Designing a minibinder against a Flavobacterium lipocalin-like domain-containing protein

Target sequence: MMKKIIPIIFILLAFTSCSDDDDNTNPLIGSWKLVKTRNFVYGAADYPNKETFTDYSDKNIVYTFDGKSNLTISIDGEKEEHEYEYKLDYLSGGPSSGEPKTQLVLIDNSKWTYGISDKGEMILGKSYVDGSDLYFVRQ

Starting binder, 64 residues: QGLFYDFLKNQPSPQRGYLFLNFLKEKGISPEEIDEKYKDEEEFFKFMDELFYKFREYLRKKFQ

Predicted structure:
Amino acid sequence: MMKKIIPIIFILLAFTSCSDDDDNTNPLIGSWKLVKTRNFVYGAADYPNKETFTDYSDKNIVYTFDGKSNLTISIDGEKEEHEYEYKLDYLSGGPSSGEPKTQLVLIDNSKWTYGISDKGEMILGKSYVDGSDLYFVRQ
Amino acid sequence: QGLFYDFLKNQPSPQRGYLFLNFLKEKGISPEEIDEKYKDEEEFFKFMDELFYKFREYLRKKFQ
């Protein structure tokens, strides 16, 4: 006996998939000024790792994310165009590693970890691979 | 809790901690055995300095 519910389910699934591409709930959208970087001295003998901050607020570096996967980086008004993606994914290998998914920002396919500080600063992180963590405030 | 657990808790991020555990798994090194063997801080950090150098090589290969 065929159920009349099947056509309704297909319609509902189509609706949910059609509008996600225009979703503006991405928390990155807008303009963000780089204010500081966090850097670590990496060595087991310095446990816990010593962190330092470098002030960037005088460098006029602004990241502008749109709702269509474009990132514009402005340095003193000079603009560079990049592609970005905001996604929940594995940083390194997937579920067999025991690694949980984490929120990532891919910039030209390079993975940055995503976070928000207690002060509402956006943090794009490379400390997982001996890089810096970048701290932004909304403009 | 052992010295290795404290080391992992104090990594710059949880993600780096998980990467270190994945590295140990690939090398066949048990975190529990590290905590059992190295209870003295000086001996632990001497061992970890050698291991950490290899871990940074692993990261470089994986995420270039």
């Amino acid at each position: 006996m065929m159920k009349k519910i099947i056509p309704i389910i297909f319609i509902l699934l189509a609706f949910t998939s059609c509008s996600d591409d225009d979703d503006n709930t991405n928390p990155l959208i807008g303009s963000w000024k780089l204010v500081k970087t966090r850097n670590f001295v990496y060595g087991a003998a310095d446990y816990p790792n010593k962190e330092t901050f470098t002030d960037y607020s005088d460098k006029n570096i602004v990241y502008t994310f749109d709702g269509k996967s474009n990132l514009t980086i402005s340095i003193d008004g000079e603009k560079e165009e990049h592609e970005y993606e905001y996604k929940l994914d594995y940083l390194s290998g997937g579920p067999s590693s025991g690694e949980p998914k984490t929120q990532l920002v891919l910039i030209d396919n390079s993975k940055w970890t995503y976070g928000i500080s207690d002060k509402g600063e956006m943090i794009l992180g490379k400390s997982y691979v001996d890089g810096s963590d970048l701290y932004f405030v909304r403009q | 809790q052992g010295l290795f657990y404290d080391f992992l808790k104090n990594q710059p991020s949880p993600q780096r901690g998980y990467l270190f555990l994945n590295f140990l798994k690939e090398k066949g090194i048990s975190p529990e055995e590290i905590d059992e063997k190295y209870k003295d801080e000086e001996e632990f950090f001497k061992f970890m300095d050698e291991l950490f150098y290899k871990f940074r090589e692993y990261l470089r290969k994986k995420f270039q």

The site spans strands and loops of the target. The binder starts out against an aromatic patch (target F40, Y42 and Y47), a stretch from target L91 to T102, and the loop carrying target S127 to D130. All structures and outcomes here are computed predictions that no measurement has verified.

Design 1 swaps Y to H at position 18 and L to F at position 59, which touch target P100 and V129, respectively. Would I regret ordering it?

Prediction: Probably; modelled binding gets far worse. No reliable pose emerges, so the contacts cannot show which swap is responsible.

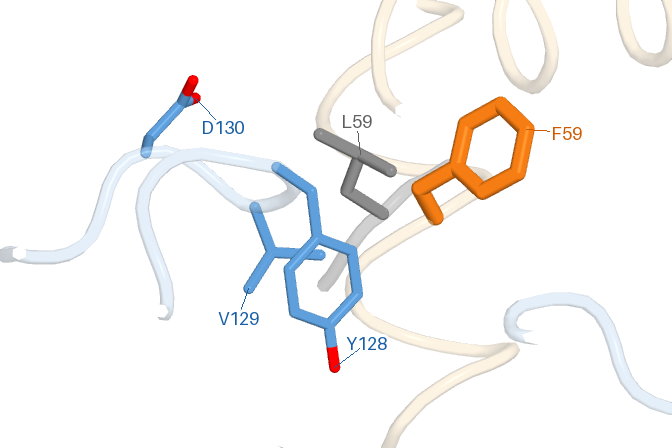
L to F at position 59 near target Y128, V129 and D130, with the old side chain gray, the new one orange and target residues blue. In every panel, a dashed line is a polar contact in that particular model; the discussion ignores those that don't recur across predictions.

Design 2 swaps Q to S at position 15 and Y to W at position 18. Binder Q15 touches target L91 and T113 and hydrogen-bonds to T102, while binder Y18 rests on target P100. How would you describe the impact?

Prediction: Negligible, most likely, and neither swap is kept. The pose shifts, with serine only grazing the target and tryptophan covering target S97 through P100. The larger ring may offset what the shorter side chain loses.

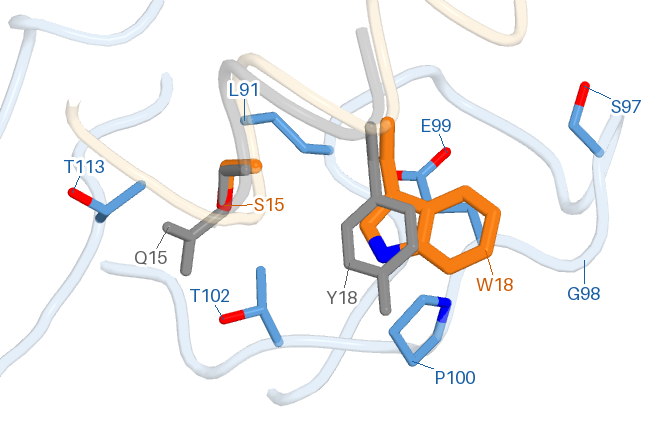
Q to S at position 15 and Y to W at position 18, near target L91, P100 and T102.

Design 3 swaps P to A at position 12, a loop residue against target F40 and Y42, and N to F at position 22, against target S97. Does this compromise recognition?

Prediction: Yes, recognition is expected to suffer, and the pose is uncertain. Losing proline may loosen the loop, or phenylalanine may suit its polar surroundings poorly.

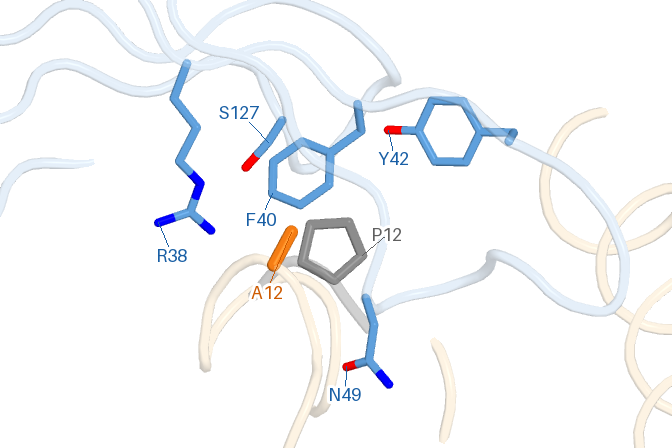
P to A at position 12, near target F40 and Y42.

Design 4 swaps R to S at position 56, which forms a salt bridge with target D130, and K to E at position 62, which touches target S92. Is binding left intact?

Prediction: No, it is likely impaired, with no dependable pose. Removing positive charge near an acidic target residue is a plausible cause.

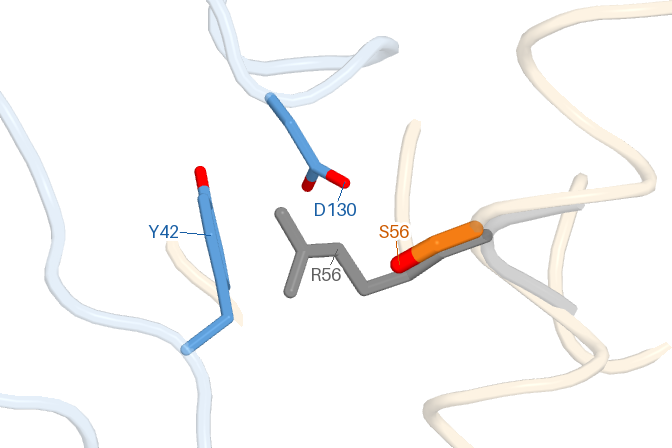
R to S at position 56, near target Y42 and D130.

Design 5 swaps F to L at position 45, where helix 4 meets target A44 and Y47. Would I regret ordering it?

Prediction: Not really; computed binding is about the same, and the starting design stays. Leucine only brushes target A44, suggesting that the ring's contacts are dispensable here.

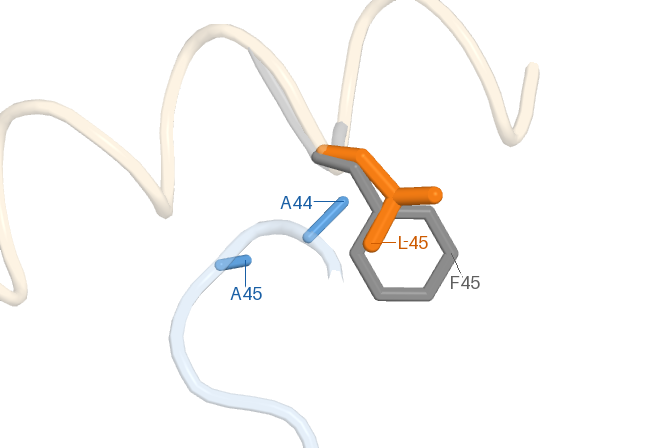
F to L at position 45, near target A44 and A45, with the old binder laid onto the new pose.

Design 6 swaps D to N at position 35, in helix 3, which has no lasting target contact. What is the impact on binding?

Prediction: Positive, most likely, making this the best design so far. Asparagine also stays off the interface, but binder Q11 and R16 gain hydrogen bonds to target Y47, while binder F45 leaves that ring. Removing the charge presumably acts indirectly.

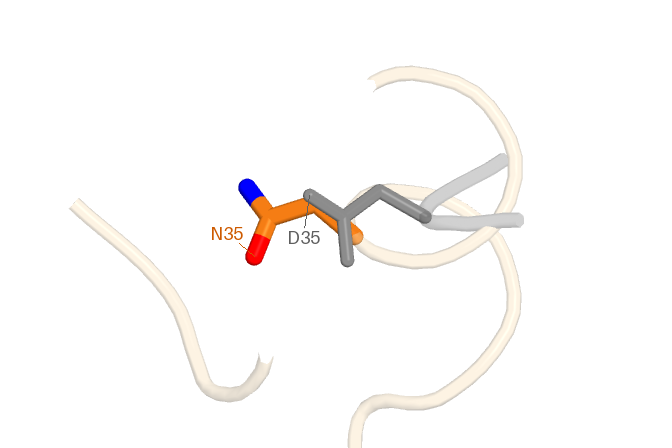
D to N at position 35, with no target residue close enough to draw.

Design 7 swaps F to Y at position 45, now against target A45 and D46, and M to F at position 48, which grazes target A45. Is recognition compromised?

Prediction: Yes, modelled recognition is worse. Tyrosine scarcely reaches target A45 and phenylalanine finds no steady partner, so the added bulk may fit poorly.

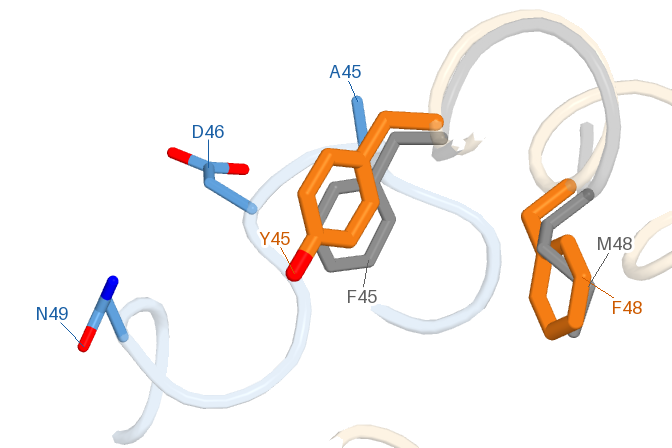
F to Y at position 45 and M to F at position 48, near target A45 and D46.

Design 8 swaps E to P at position 50, off the interface, and F to Y at position 52, against target Y42, A44, A45 and Y47. Does this leave binding intact?

Prediction: Yes, and predicted binding improves, so both swaps carry forward. Tyrosine rests on target A45 alone, while binder N22 gains a hydrogen bond to target E99. Proline often bends helices and might reposition helix 4, but this design cannot separate the two effects.

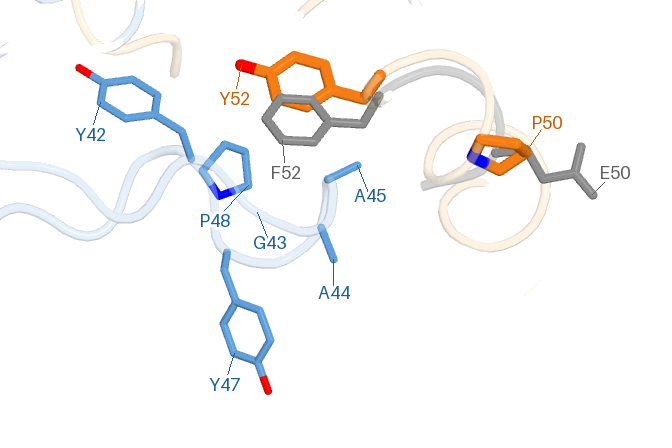
E to P at position 50 and F to Y at position 52, with target Y42, A45 and Y47.

Design 9 swaps R to Q at position 16 and F to G at position 45. Binder R16 touches target Y42 and Y128, hydrogen-bonds to the S127 backbone and pairs with D130; binder F45 touches target A45 and D46. Would I regret this order?

Prediction: Probably; computed binding is far worse, with no trustworthy pose. Glutamine cannot form the salt bridge and glycine tends to weaken helices, so either could contribute.

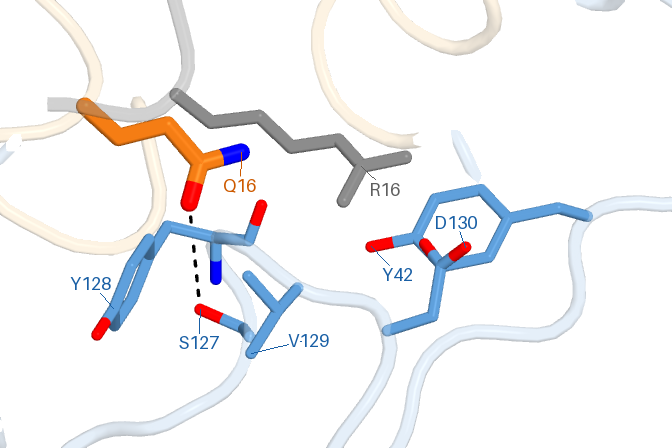
R to Q at position 16, near target S127, Y128 and D130.

Design 10 swaps F to L at position 45, against target A45 and D46, and Y to K at position 53, which has no steady contact. How would you describe the effect on binding?

Prediction: Positive, most likely, and both swaps stay. Leucine meets target Y47, and lysine reaches target A45 and D46, whose negative charge may suit it. Leucine alone is neutral in design 5, but the background differs, so the credit remains unassigned.

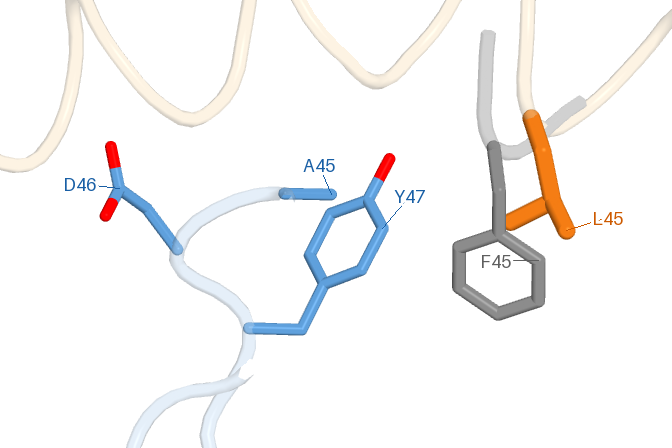
F to L at position 45, near target A45, D46 and Y47.

Design 11 swaps P to R at position 12 and Q to N at position 15. The proline touches target F40 and P48, its backbone hydrogen-bonding to target R38; the glutamine contacts target L91, T102 and T113. Does this compromise recognition?

Prediction: Yes, severely in the model. Arginine forms a salt bridge with target E51, but the hydrogen bonds to target R38 and T102 disappear, and binder D49 loses target Y47. These losses seem to outweigh the new charge pair.

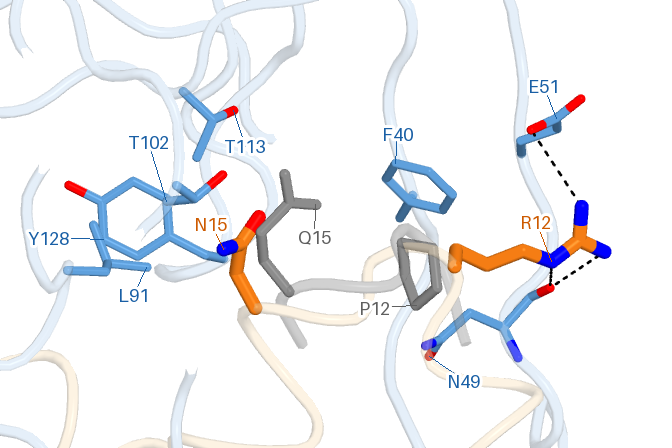
P to R at position 12 and Q to N at position 15, near target F40, E51 and T102.

Design 12 swaps K to R at position 9, in helix 1, without steady target contact. Does binding remain intact?

Prediction: Yes, it is likely almost untouched, and the swap is not kept. Arginine preserves the charge and likewise finds no partner.

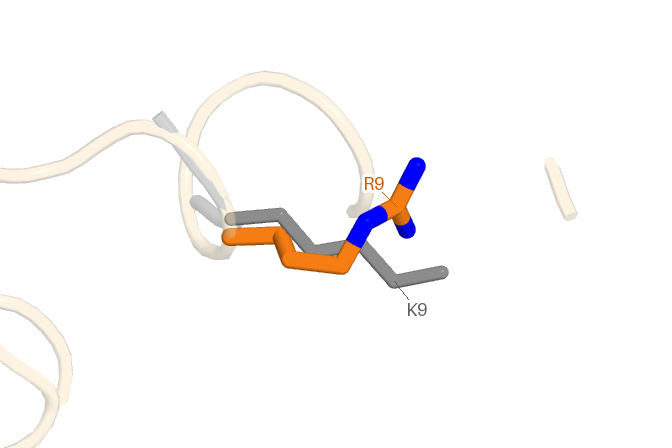
K to R at position 9, with no target residue close enough to draw.

Design 13 swaps F to N at position 7, where helix 1 lies against target Y47. Would I regret ordering it?

Prediction: Probably; modelled binding falls sharply. Asparagine hydrogen-bonds to the backbone of target A45, but the ring packing goes, along with contacts elsewhere. This lone swap suggests that a small polar group cannot replace the aromatic contact.

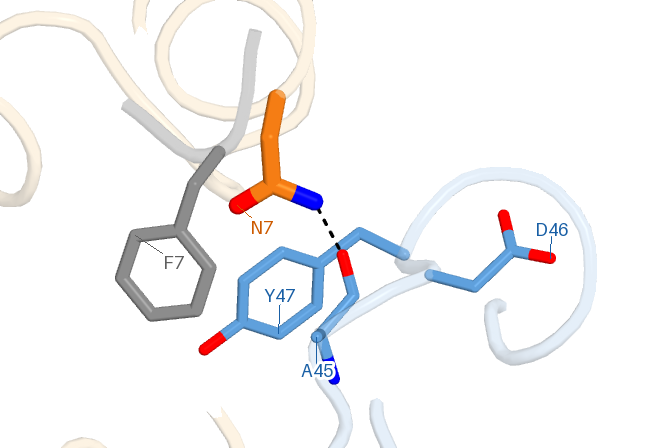
F to N at position 7, near target A45 and Y47.

Design 14 makes two swaps in helix 2: P to K at position 14, off the interface, and Q to W at position 15, against target L91, T102 and T113. What is the impact on binding?

Prediction: Positive, most likely; both join the best design so far. Tryptophan gives up the hydrogen bond to target T102 but keeps those neighbours and adds target P100. Its broad ring may cover this patch better, though replacing proline could also help.

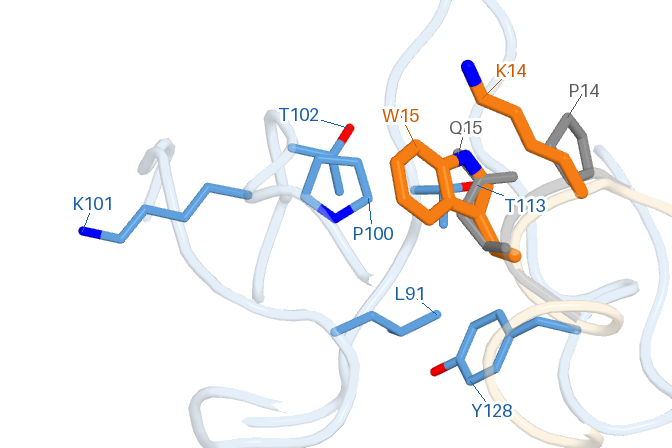
P to K at position 14 and Q to W at position 15, with target L91, P100, T102 and T113.

Design 15 swaps R to N at position 56 and R to K at position 60. Binder R56 touches target Y42 and forms salt bridges with D46 and D130; binder R60 has no steady contact. Is recognition compromised?

Prediction: Yes, it is expected to be far worse. Asparagine only skims target G43 and D130, and lysine stays clear. The lost salt bridges are the likeliest cause.

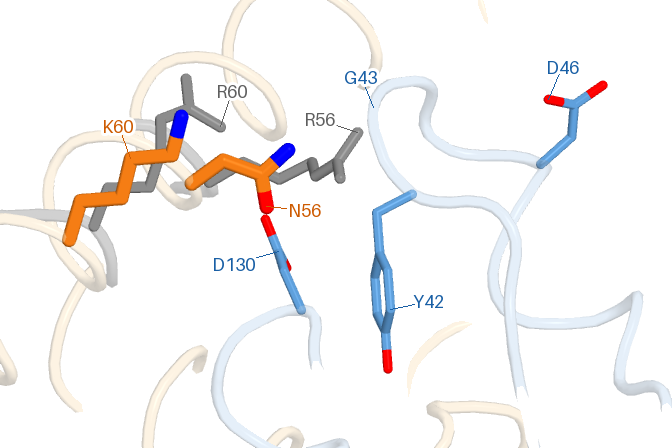
R to N at position 56 and R to K at position 60, with target Y42, D46 and D130.

Design 16 swaps Y to F at position 52, now against target D46, Y47 and P48. Does this leave binding intact?

Prediction: No, computed binding is impaired. The ring moves to target G43 and A44, and binder L45 loses target Y47. The hydroxyl apparently helps seat the ring, although no hydrogen bond to the target explains how.

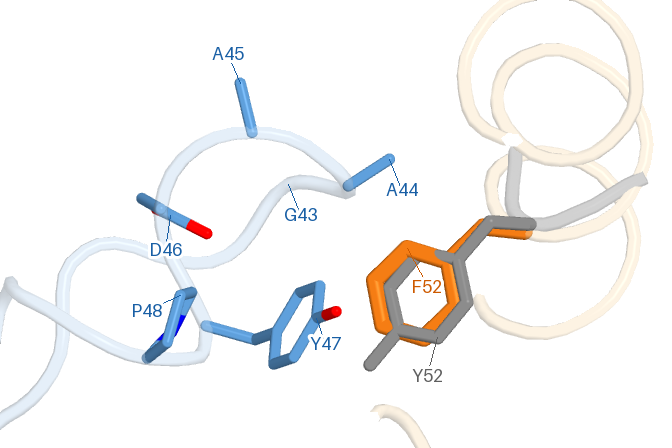
Y to F at position 52, near target G43, A44 and Y47.

Design 17 swaps R to K at position 16 and F to N at position 63. The arginine pairs with target D130 and hydrogen-bonds to the backbone of target S127 and Y128; the phenylalanine touches target L91, Y128 and V129. Would I regret this order?

Prediction: Probably; predicted binding is far worse. Lysine keeps the salt bridge but loses the backbone bonds, and asparagine touches only target V129. Either loss could matter.

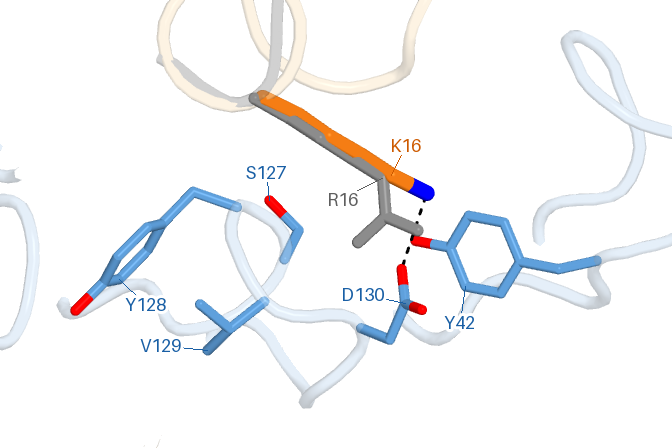
R to K at position 16, near target S127, Y128 and D130.

The overall best is design 14, which includes the swaps from designs 6, 8 and 10. It has a confidently modelled interface and is predicted to bind far better than the start.

Its sequence: QGLFYDFLKNQPSKWRGYLFLNFLKEKGISPEEINEKYKDEEEFLKFMDPLYKKFREYLRKKFQ

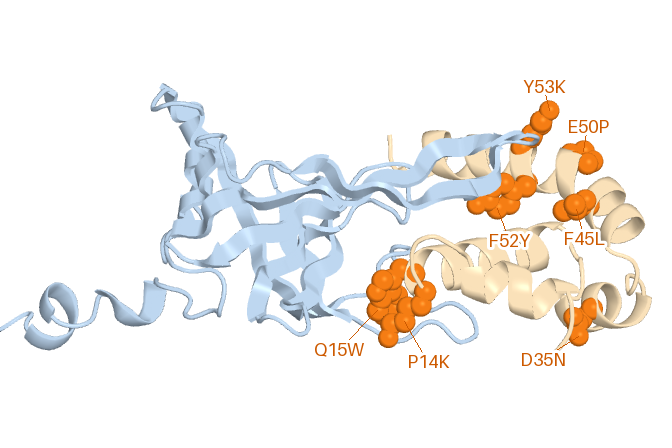
The final complex, with the target pale blue, the binder pale orange and side chains that differ from the start as orange spheres.

The predictions favor arginines at binder positions 16 and 56, facing target D130, with one also reaching the loop backbone and the other target D46. Around target Y47 they favor binder F7 and Y52, each supported by a single swap, while binder position 45 accepts leucine. They also favor binder P12 against target F40, and large aromatics at binder positions 15 and 63 beside target L91, although this evidence, like that for the arginines, comes from paired swaps. Away from the interface, binder N35 is preferred to aspartate.

The predictions argue against shortening those arginines, replacing binder P12, or trading the rings at binder positions 7 and 63 for small polar groups. A new hydrogen bond or salt bridge need not repay the contacts it displaces.